A helical proline, flanked by a histidine and a glutamate, is the landmark of this site on bacterial deoxynogalonate monooxygenase. The binder is a nanobody, and numbering runs sequentially along each chain. Every effect reflects how a model rates the predicted interface, so structures and outcomes alike are computed, not measured.

Target: MPGFEELDPKVTLADQFKTEEGPVVLVNLFTVDANEEDALVKAWSHDAAFMKTQPGYISTQLHKGIAGSSTFVNYAVWKDVESFRNAFTHPEFQHRIAQYPRTAIAKPHLFKKLAVDDHCVA

Starting nanobody: QVQLVETGGGLVQAGGSLRLSCVASGGTLDDAVFGWFRQAPGKERDFVAGINWANGNTYYQDSVKGRFTISRDNAKNTVYLQMNSLKPEDTAVYYCKAKNVLKARGSDDYEVWGRGTLVTVSS

Computed backbone of the complex, before any changes:
Amino acid sequence: MPGFEELDPKVTLADQFKTEEGPVVLVNLFTVDANEEDALVKAWSHDAAFMKTQPGYISTQLHKGIAGSSTFVNYAVWKDVESFRNAFTHPEFQHRIAQYPRTAIAKPHLFKKLAVDDHCVA
Amino acid sequence: QVQLVETGGGLVQAGGSLRLSCVASGGTLDDAVFGWFRQAPGKERDFVAGINWANGNTYYQDSVKGRFTISRDNAKNTVYLQMNSLKPEDTAVYYCKAKNVLKARGSDDYEVWGRGTLVTVSS
């Protein structure tokens, strides 16, 4: 199973799960030893198959770091915090993540899209 | 450290009922999610039912919905699986699992299994 670390130690994923907002973006940053990259992608694919069946799932995209980087970012969109919390805490999901390679570390965090005038929309 | 003990397995005829118990000790359950999993011979360990300890939300595999009910008793640190309308296909070793989900590494995290309890459903 992957190590779990907080992207923001002052506002943990558990803290975010106490709020109700939507839509939300999950950004999950992974690092892993280079010799376990394929195992990480395989484990992620298994998790993604489960997650796409869950209520409130909208989309996902796994990204790999360029230039031989052994890093990954999953960018996923969920209807709301409640939907993602229910999927993340689902015992089947929590069981499936045991298949991640032992050097994998994940830093999941929830975001909302910001509207910034002249640059981006929510 | 959290430890789990399952009881309630046994031999039962098809159509019968059993209630499994999973007693937790040795730690806090505030952020725990409990799951019952089962493993038939030659098969992978499959999810059956789960419950979030804090809020009581329940989860069921489609094949057991309407037949199985998971519940908890906070005062006894116990999770139950009521299994009704049992079928021979339900024959398996049933394992209780508890995981402290949302804890960062090095805090009070745990992921533990019980030893399992055998359920045999005869036709």
């Amino acid at each position: 199973m992957p190590g779990f670390e907080e992207l923001d130690p002052k506002v943990t994923l558990a803290d975010q799960f106490k709020t109700e907002e939507g839509p939300v973006v999950l950004v999950n940053l992974f690092t892993v030893d280079a010799n376990e990259e394929d195992a990480l992608v395989k484990a992620w694919s298994h998790d993604a198959a489960f997650m796409k069946t869950q209520p409130g799932y909208i989309s996902t995209q796994l990204h790999k770091g360029i230039a031989g980087s052994s890093t990954f970012v999953n960018y996923a969109v969920w209807k709301d915090v409640e939907s993602f919390r229910n999927a993340f805490t689902h015992p089947e999901f929590q069981h499936r993540i045991a298949q991640y390679p032992r050097t994998a570390i994940a830093k999941p965090h929830l975001f909302k899209k910001l509207a910034v005038d002249d640059h981006c929309v929510a | 450290q959290v430890q789990l003990v399952e009881t309630g397995g046994g031999l039962v005829q098809a159509g019968g009922s059993l209630r499994l118990s999973c007693v937790a000790s040795g730690g806090t359950l505030d952020d725990a999610v409990f799951g019952w999993f089962r493993q038939a011979p030659g098969k992978e360990r499959d999810f059956v039912a789960g419950i979030n300890w804090a809020n009581g939300n329940t989860y069921y595999q489609d094949s057991v919905k309407g037949r199985f009910t998971i519940s908890r008793d906070n005062a006894k640190n116990t999770v139950y699986l009521q299994m009704n309308s049992l079928k021979p296909e339900d024959t398996a070793v049933y394992y209780c699992k508890a995981k402290n989900v949302l804890k960062a590494r090095g805090s009070d995290d745990y992921e533990v299994w019980g030893r399992g309890t055998l359920v045999t459903v005869s036709s």

The first candidate carries Y59Q in the binder's CDR2 loop, with V101T and L102I in CDR3. Y59 hydrogen-bonds to target T89 and rests on H90 and that proline, P91. V101 meets target T89 and Q94, while L102 sits against target A14, F17 and F88. Predicted binding is sharply reduced. No reliable pose emerges, so the three mutations cannot be told apart.

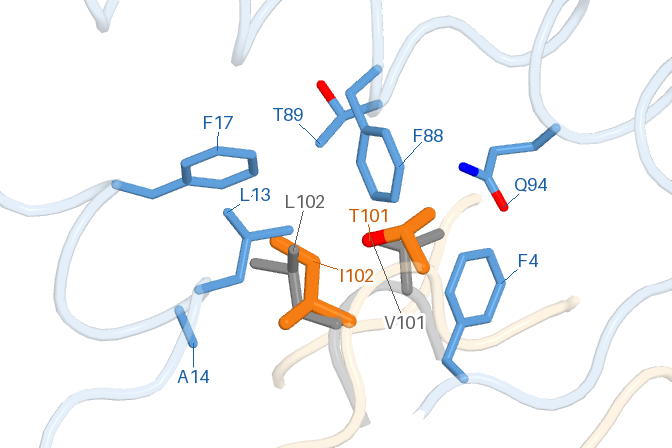
L102I and V101T near target F17, F88 and Q94, with old side chains gray, new ones orange and target residues blue. Dashes in these pictures mark polar contacts in a single prediction; the text counts only contacts that most of the models share.

Again from the start, F34E in CDR1 and N52R in CDR2 replace residues that graze target P91 and T89, respectively. The pair greatly reduces predicted binding. The complex is uncertain, though either new charge may be hard to accommodate.

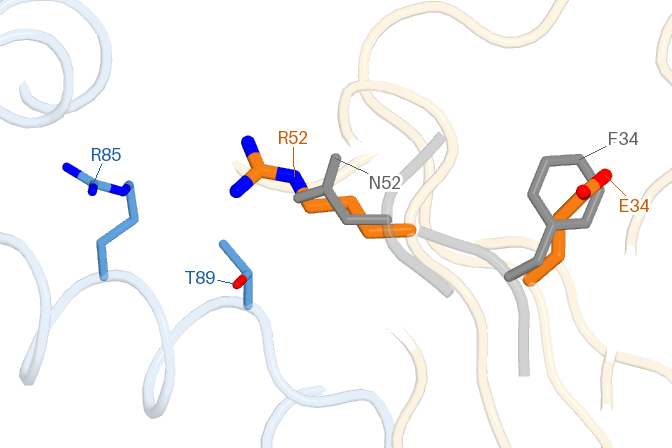
N52R and F34E with target R85 and T89.

G35A and N52L also alter residues that skim target P91 and T89. Predicted binding is essentially unchanged. A35 now rests on target P91, L52 stays peripheral and binder V101 loses target T89, so small effects may cancel.

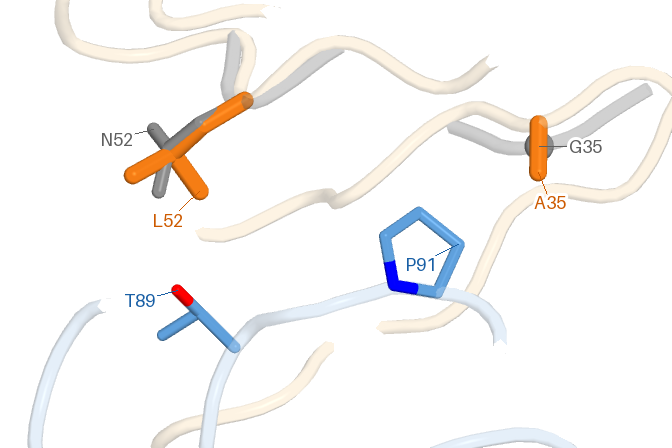
G35A and N52L beside target T89 and P91.

Next, N57T changes a residue that brushes target N86, and L102F replaces the leucine against target A14, F17 and F88. Predicted binding is greatly improved, making this the running best. F102 lies against target L13, A14 and F17, while T57 remains marginal. The larger ring probably fills this hydrophobic patch better, although it is not tested alone. Binder V33 also gains target Q94, and Y59 bonds to the target's N86 backbone.

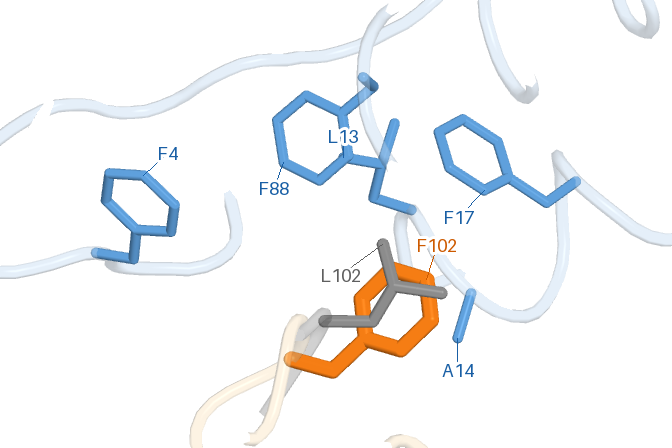
L102F among target L13, A14, F17 and F88.

On that background come N52Y, at the edge of target T89, and Y59R, replacing a tyrosine that contacts target N86, T89, H90 and P91. Predicted binding is reduced. Y52 leans on target T89 and R59 bonds to target N86, but these gains may not repay the old tyrosine's lost P91 packing and T89 hydrogen bond.

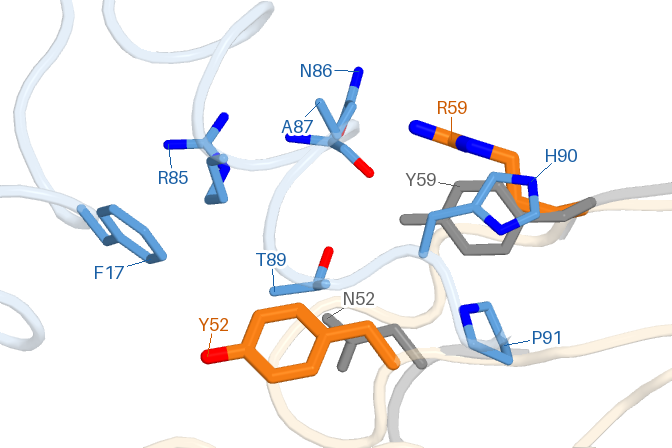
Y59R and N52Y near target N86, T89, H90 and P91.

Another candidate combines D31N, T57N and K99F. D31 has no lasting contact, T57 grazes target N86, and K99 touches target M1 and hydrogen-bonds to Q94. Predicted binding stays about level, and the running best stands. N57 bonds to target N86, F99 lies against target P91, Q94 and H95, and binder Y110 picks up M1 and Q94, perhaps compensating for the lysine.

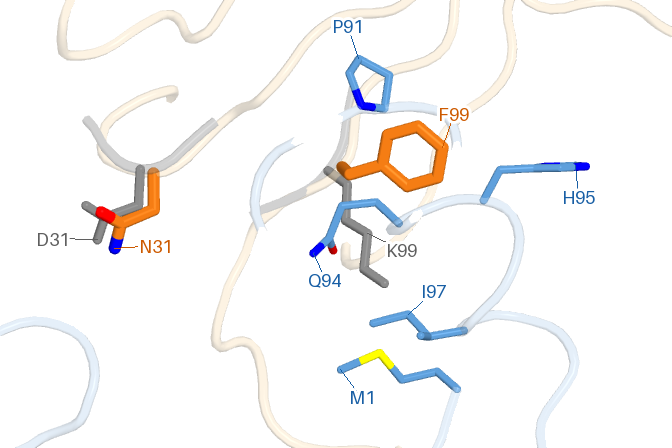
K99F and D31N with target M1, P91, Q94 and H95.

N52T, Y59T and G106R follow. N52 skims target T89, Y59 spans target N86, T89, H90 and P91, and G106 has no regular partner. Predicted binding is improved, and all three mutations join the running best. The pose shifts: T52 hydrogen-bonds to the target's T89 backbone, T59 to target E92, and R106 to the target's R102 backbone. Binder F47 moves onto target H95 and R96. The short threonines plausibly suit this new seating, though the credit is shared.

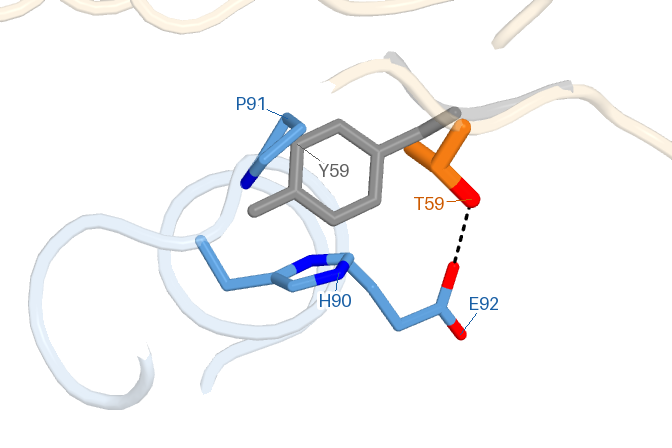
Y59T by target H90, P91 and E92, with the old binder laid onto the new pose.

G50Y, T57H and T59W all lie around target P91, which G50 brushes. T57 also contacts target H90, and T59 bonds to target E92. The result is a large reduction in predicted binding. No dependable pose remains, possibly because the added rings crowd the proline.

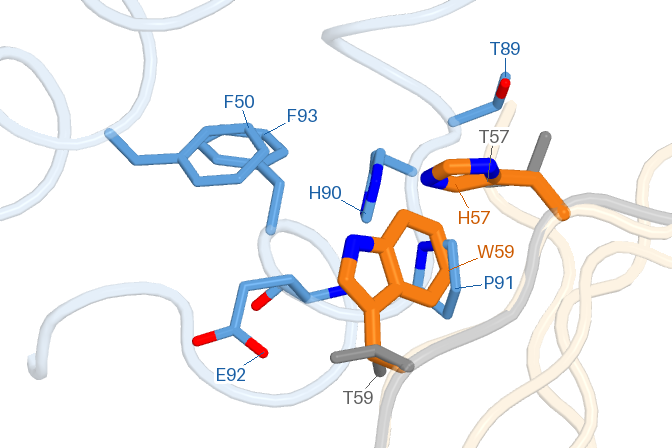
T59W and T57H overlaid on the earlier pose, near target H90, P91 and E92.

G50K changes the same glycine beside target P91, while F102L replaces the ring lying against target L13, A14, F17 and F88. Predicted binding is strongly reduced, and the pose is unresolved. Leucine supports a pose in the starting design, so the lysine may well contribute.

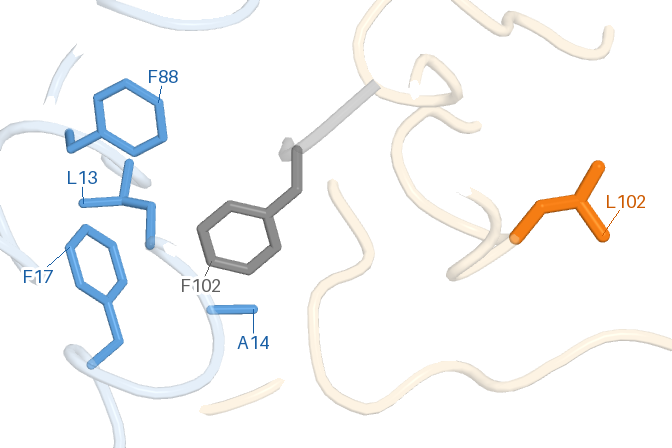
F102L overlaid on the earlier pose, with target L13, A14, F17 and F88.

T52S and K99L replace the binder's hydrogen-bond partners for the target's T89 backbone and Q94. Together they reduce predicted binding. Both new residues make only glancing contact, and binder R106 loses its bond to target R102. Leucine's side chain cannot hydrogen-bond, and serine may need threonine's methyl group to hold its hydroxyl in place.

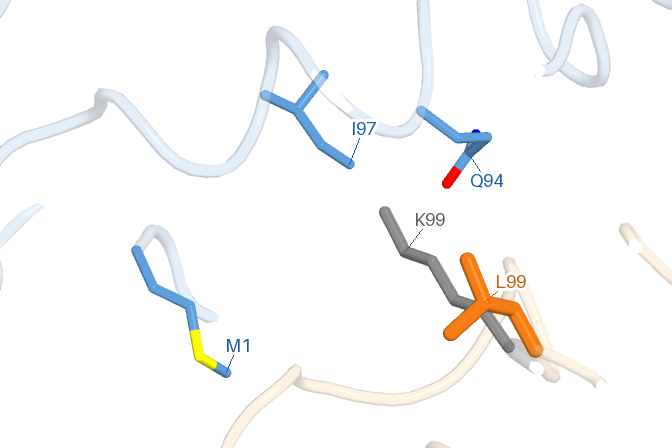
K99L near target M1, Q94 and I97.

In T58Y, V101K and A104L, the old threonine grazes target H90 and P91, the valine meets target F88, T89 and Q94, and the alanine rests on target G3 and F4. Predicted binding is heavily reduced. There is no trustworthy pose to inspect, but extra bulk, or a charge beside target F88, could be responsible.

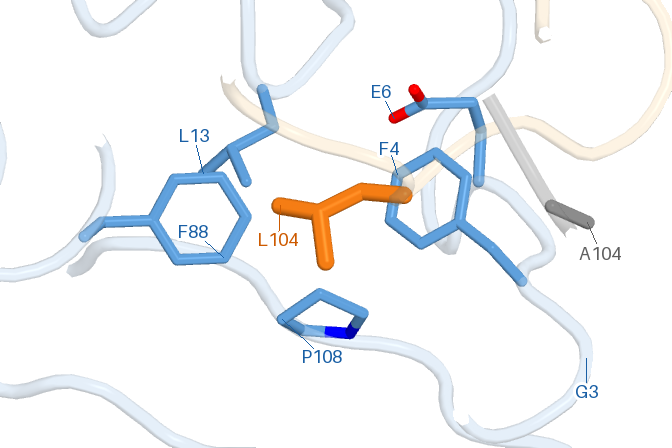
A104L overlaid on the earlier pose, near target G3, F4 and L13.

T52I replaces the hydroxyl bonded to the target's T89 backbone, and V101Y the valine against target F88, T89 and Q94. This candidate shows much reduced predicted binding. Its placement is uncertain, with a missing hydrogen bond and an oversized ring both plausible causes.

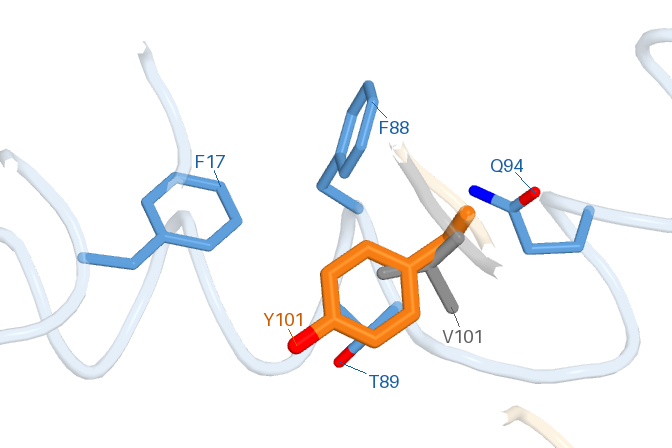
V101Y with target F17, F88, T89 and Q94.

I51M, T59I and F102V come next. I51 skims target P91, T59 bonds to target E92, and F102 covers the hydrophobic patch around target F17. Predicted binding is steeply reduced, with no settled pose. Isoleucine lacks the hydroxyl, and valine is probably too short to cover the patch.

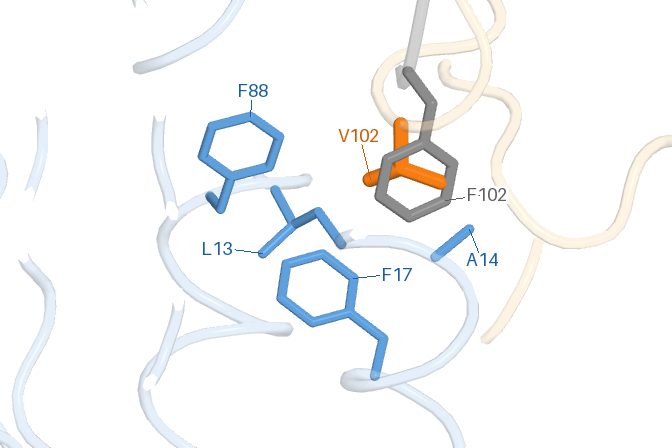
F102V facing target L13, A14, F17 and F88.

T57L and T59V exchange the threonines lying against target H90 and P91, and P91 and E92, respectively. Here predicted binding is reduced. L57 keeps only light contact, while V59 preserves the packing but loses the bond to target E92. Valine nearly matches threonine in shape, which suggests that the hydroxyl matters, though T57L may share the blame.

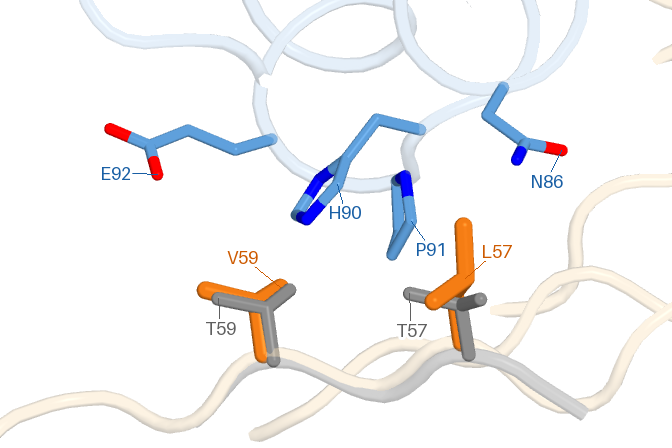
T59V and T57L beside target H90, P91 and E92.

G50W and R105F put aromatic rings in place of the glycine that grazes target P91 and the arginine that hydrogen-bonds to the target's M1 backbone. Predicted binding is greatly reduced, and the nanobody cannot be placed with any certainty. Phenylalanine's side chain offers no hydrogen bond, and tryptophan may simply not fit. Every candidate that enlarges binder G50 fares badly, although none changes it alone.

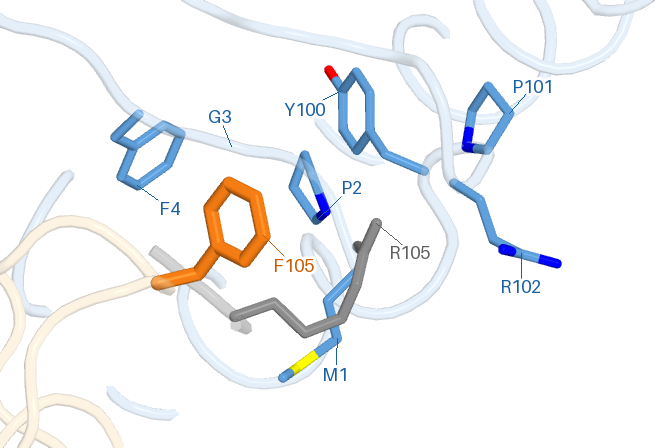
R105F near target M1, P2, P101 and R102.

F34V changes a residue now without a stable target contact, and A104S adds a hydroxyl where alanine touches target G3 and F4. Predicted binding is improved, and both mutations are kept. S104 retains that packing and hydrogen-bonds to the target's F4 backbone, although binder K99 loses its bond to the target's Q94 backbone. The serine is the likelier cause, but V34, still out of contact, could act indirectly.

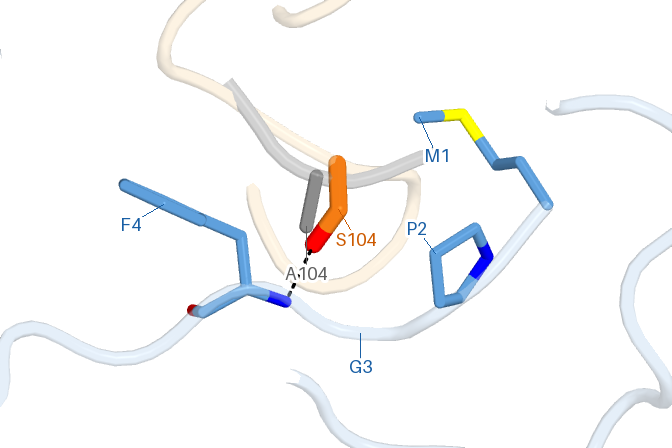
A104S alongside target M1, P2, G3 and F4.

This candidate is the best overall, with predicted binding greatly improved over the start. It carries F34V, N52T, N57T, Y59T, L102F, A104S and G106R.

Final nanobody: QVQLVETGGGLVQAGGSLRLSCVASGGTLDDAVVGWFRQAPGKERDFVAGITWANGTTTYQDSVKGRFTISRDNAKNTVYLQMNSLKPEDTAVYYCKAKNVFKSRRSDDYEVWGRGTLVTVSS

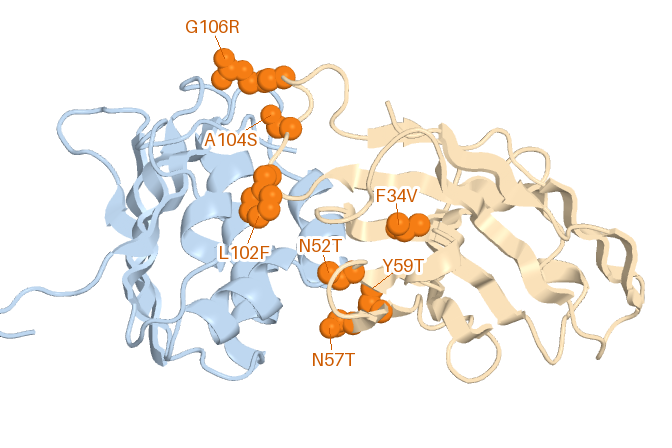
The final complex, with the target pale blue, the binder pale orange and side chains that differ from the start as orange spheres.

The predictions favor an aromatic ring at binder position 102, covering target L13, A14, F17 and F88, with a compact valine at 101 against target F88 and Q94. Around target P91, they favor threonines at binder positions 52, 57 and 59, which pack closely and offer hydrogen bonds to the target's T89 backbone and E92. Binder K99 suits target Q94, although phenylalanine is tolerated in one combination. Along the target's N-terminus, the binder's small polar S104 bonds to the target's F4 backbone, binder R105 reaches the backbone of target M1, and binder R106 forms a salt bridge with target E5.

The warnings are less certain, because each comes from combined mutations. The predictions disfavor large residues in place of binder G50, polar or bulky replacements for V101, smaller aliphatic residues at 102, and hydrophobic substitutes for the hydrogen-bonding T52, T59 and R105.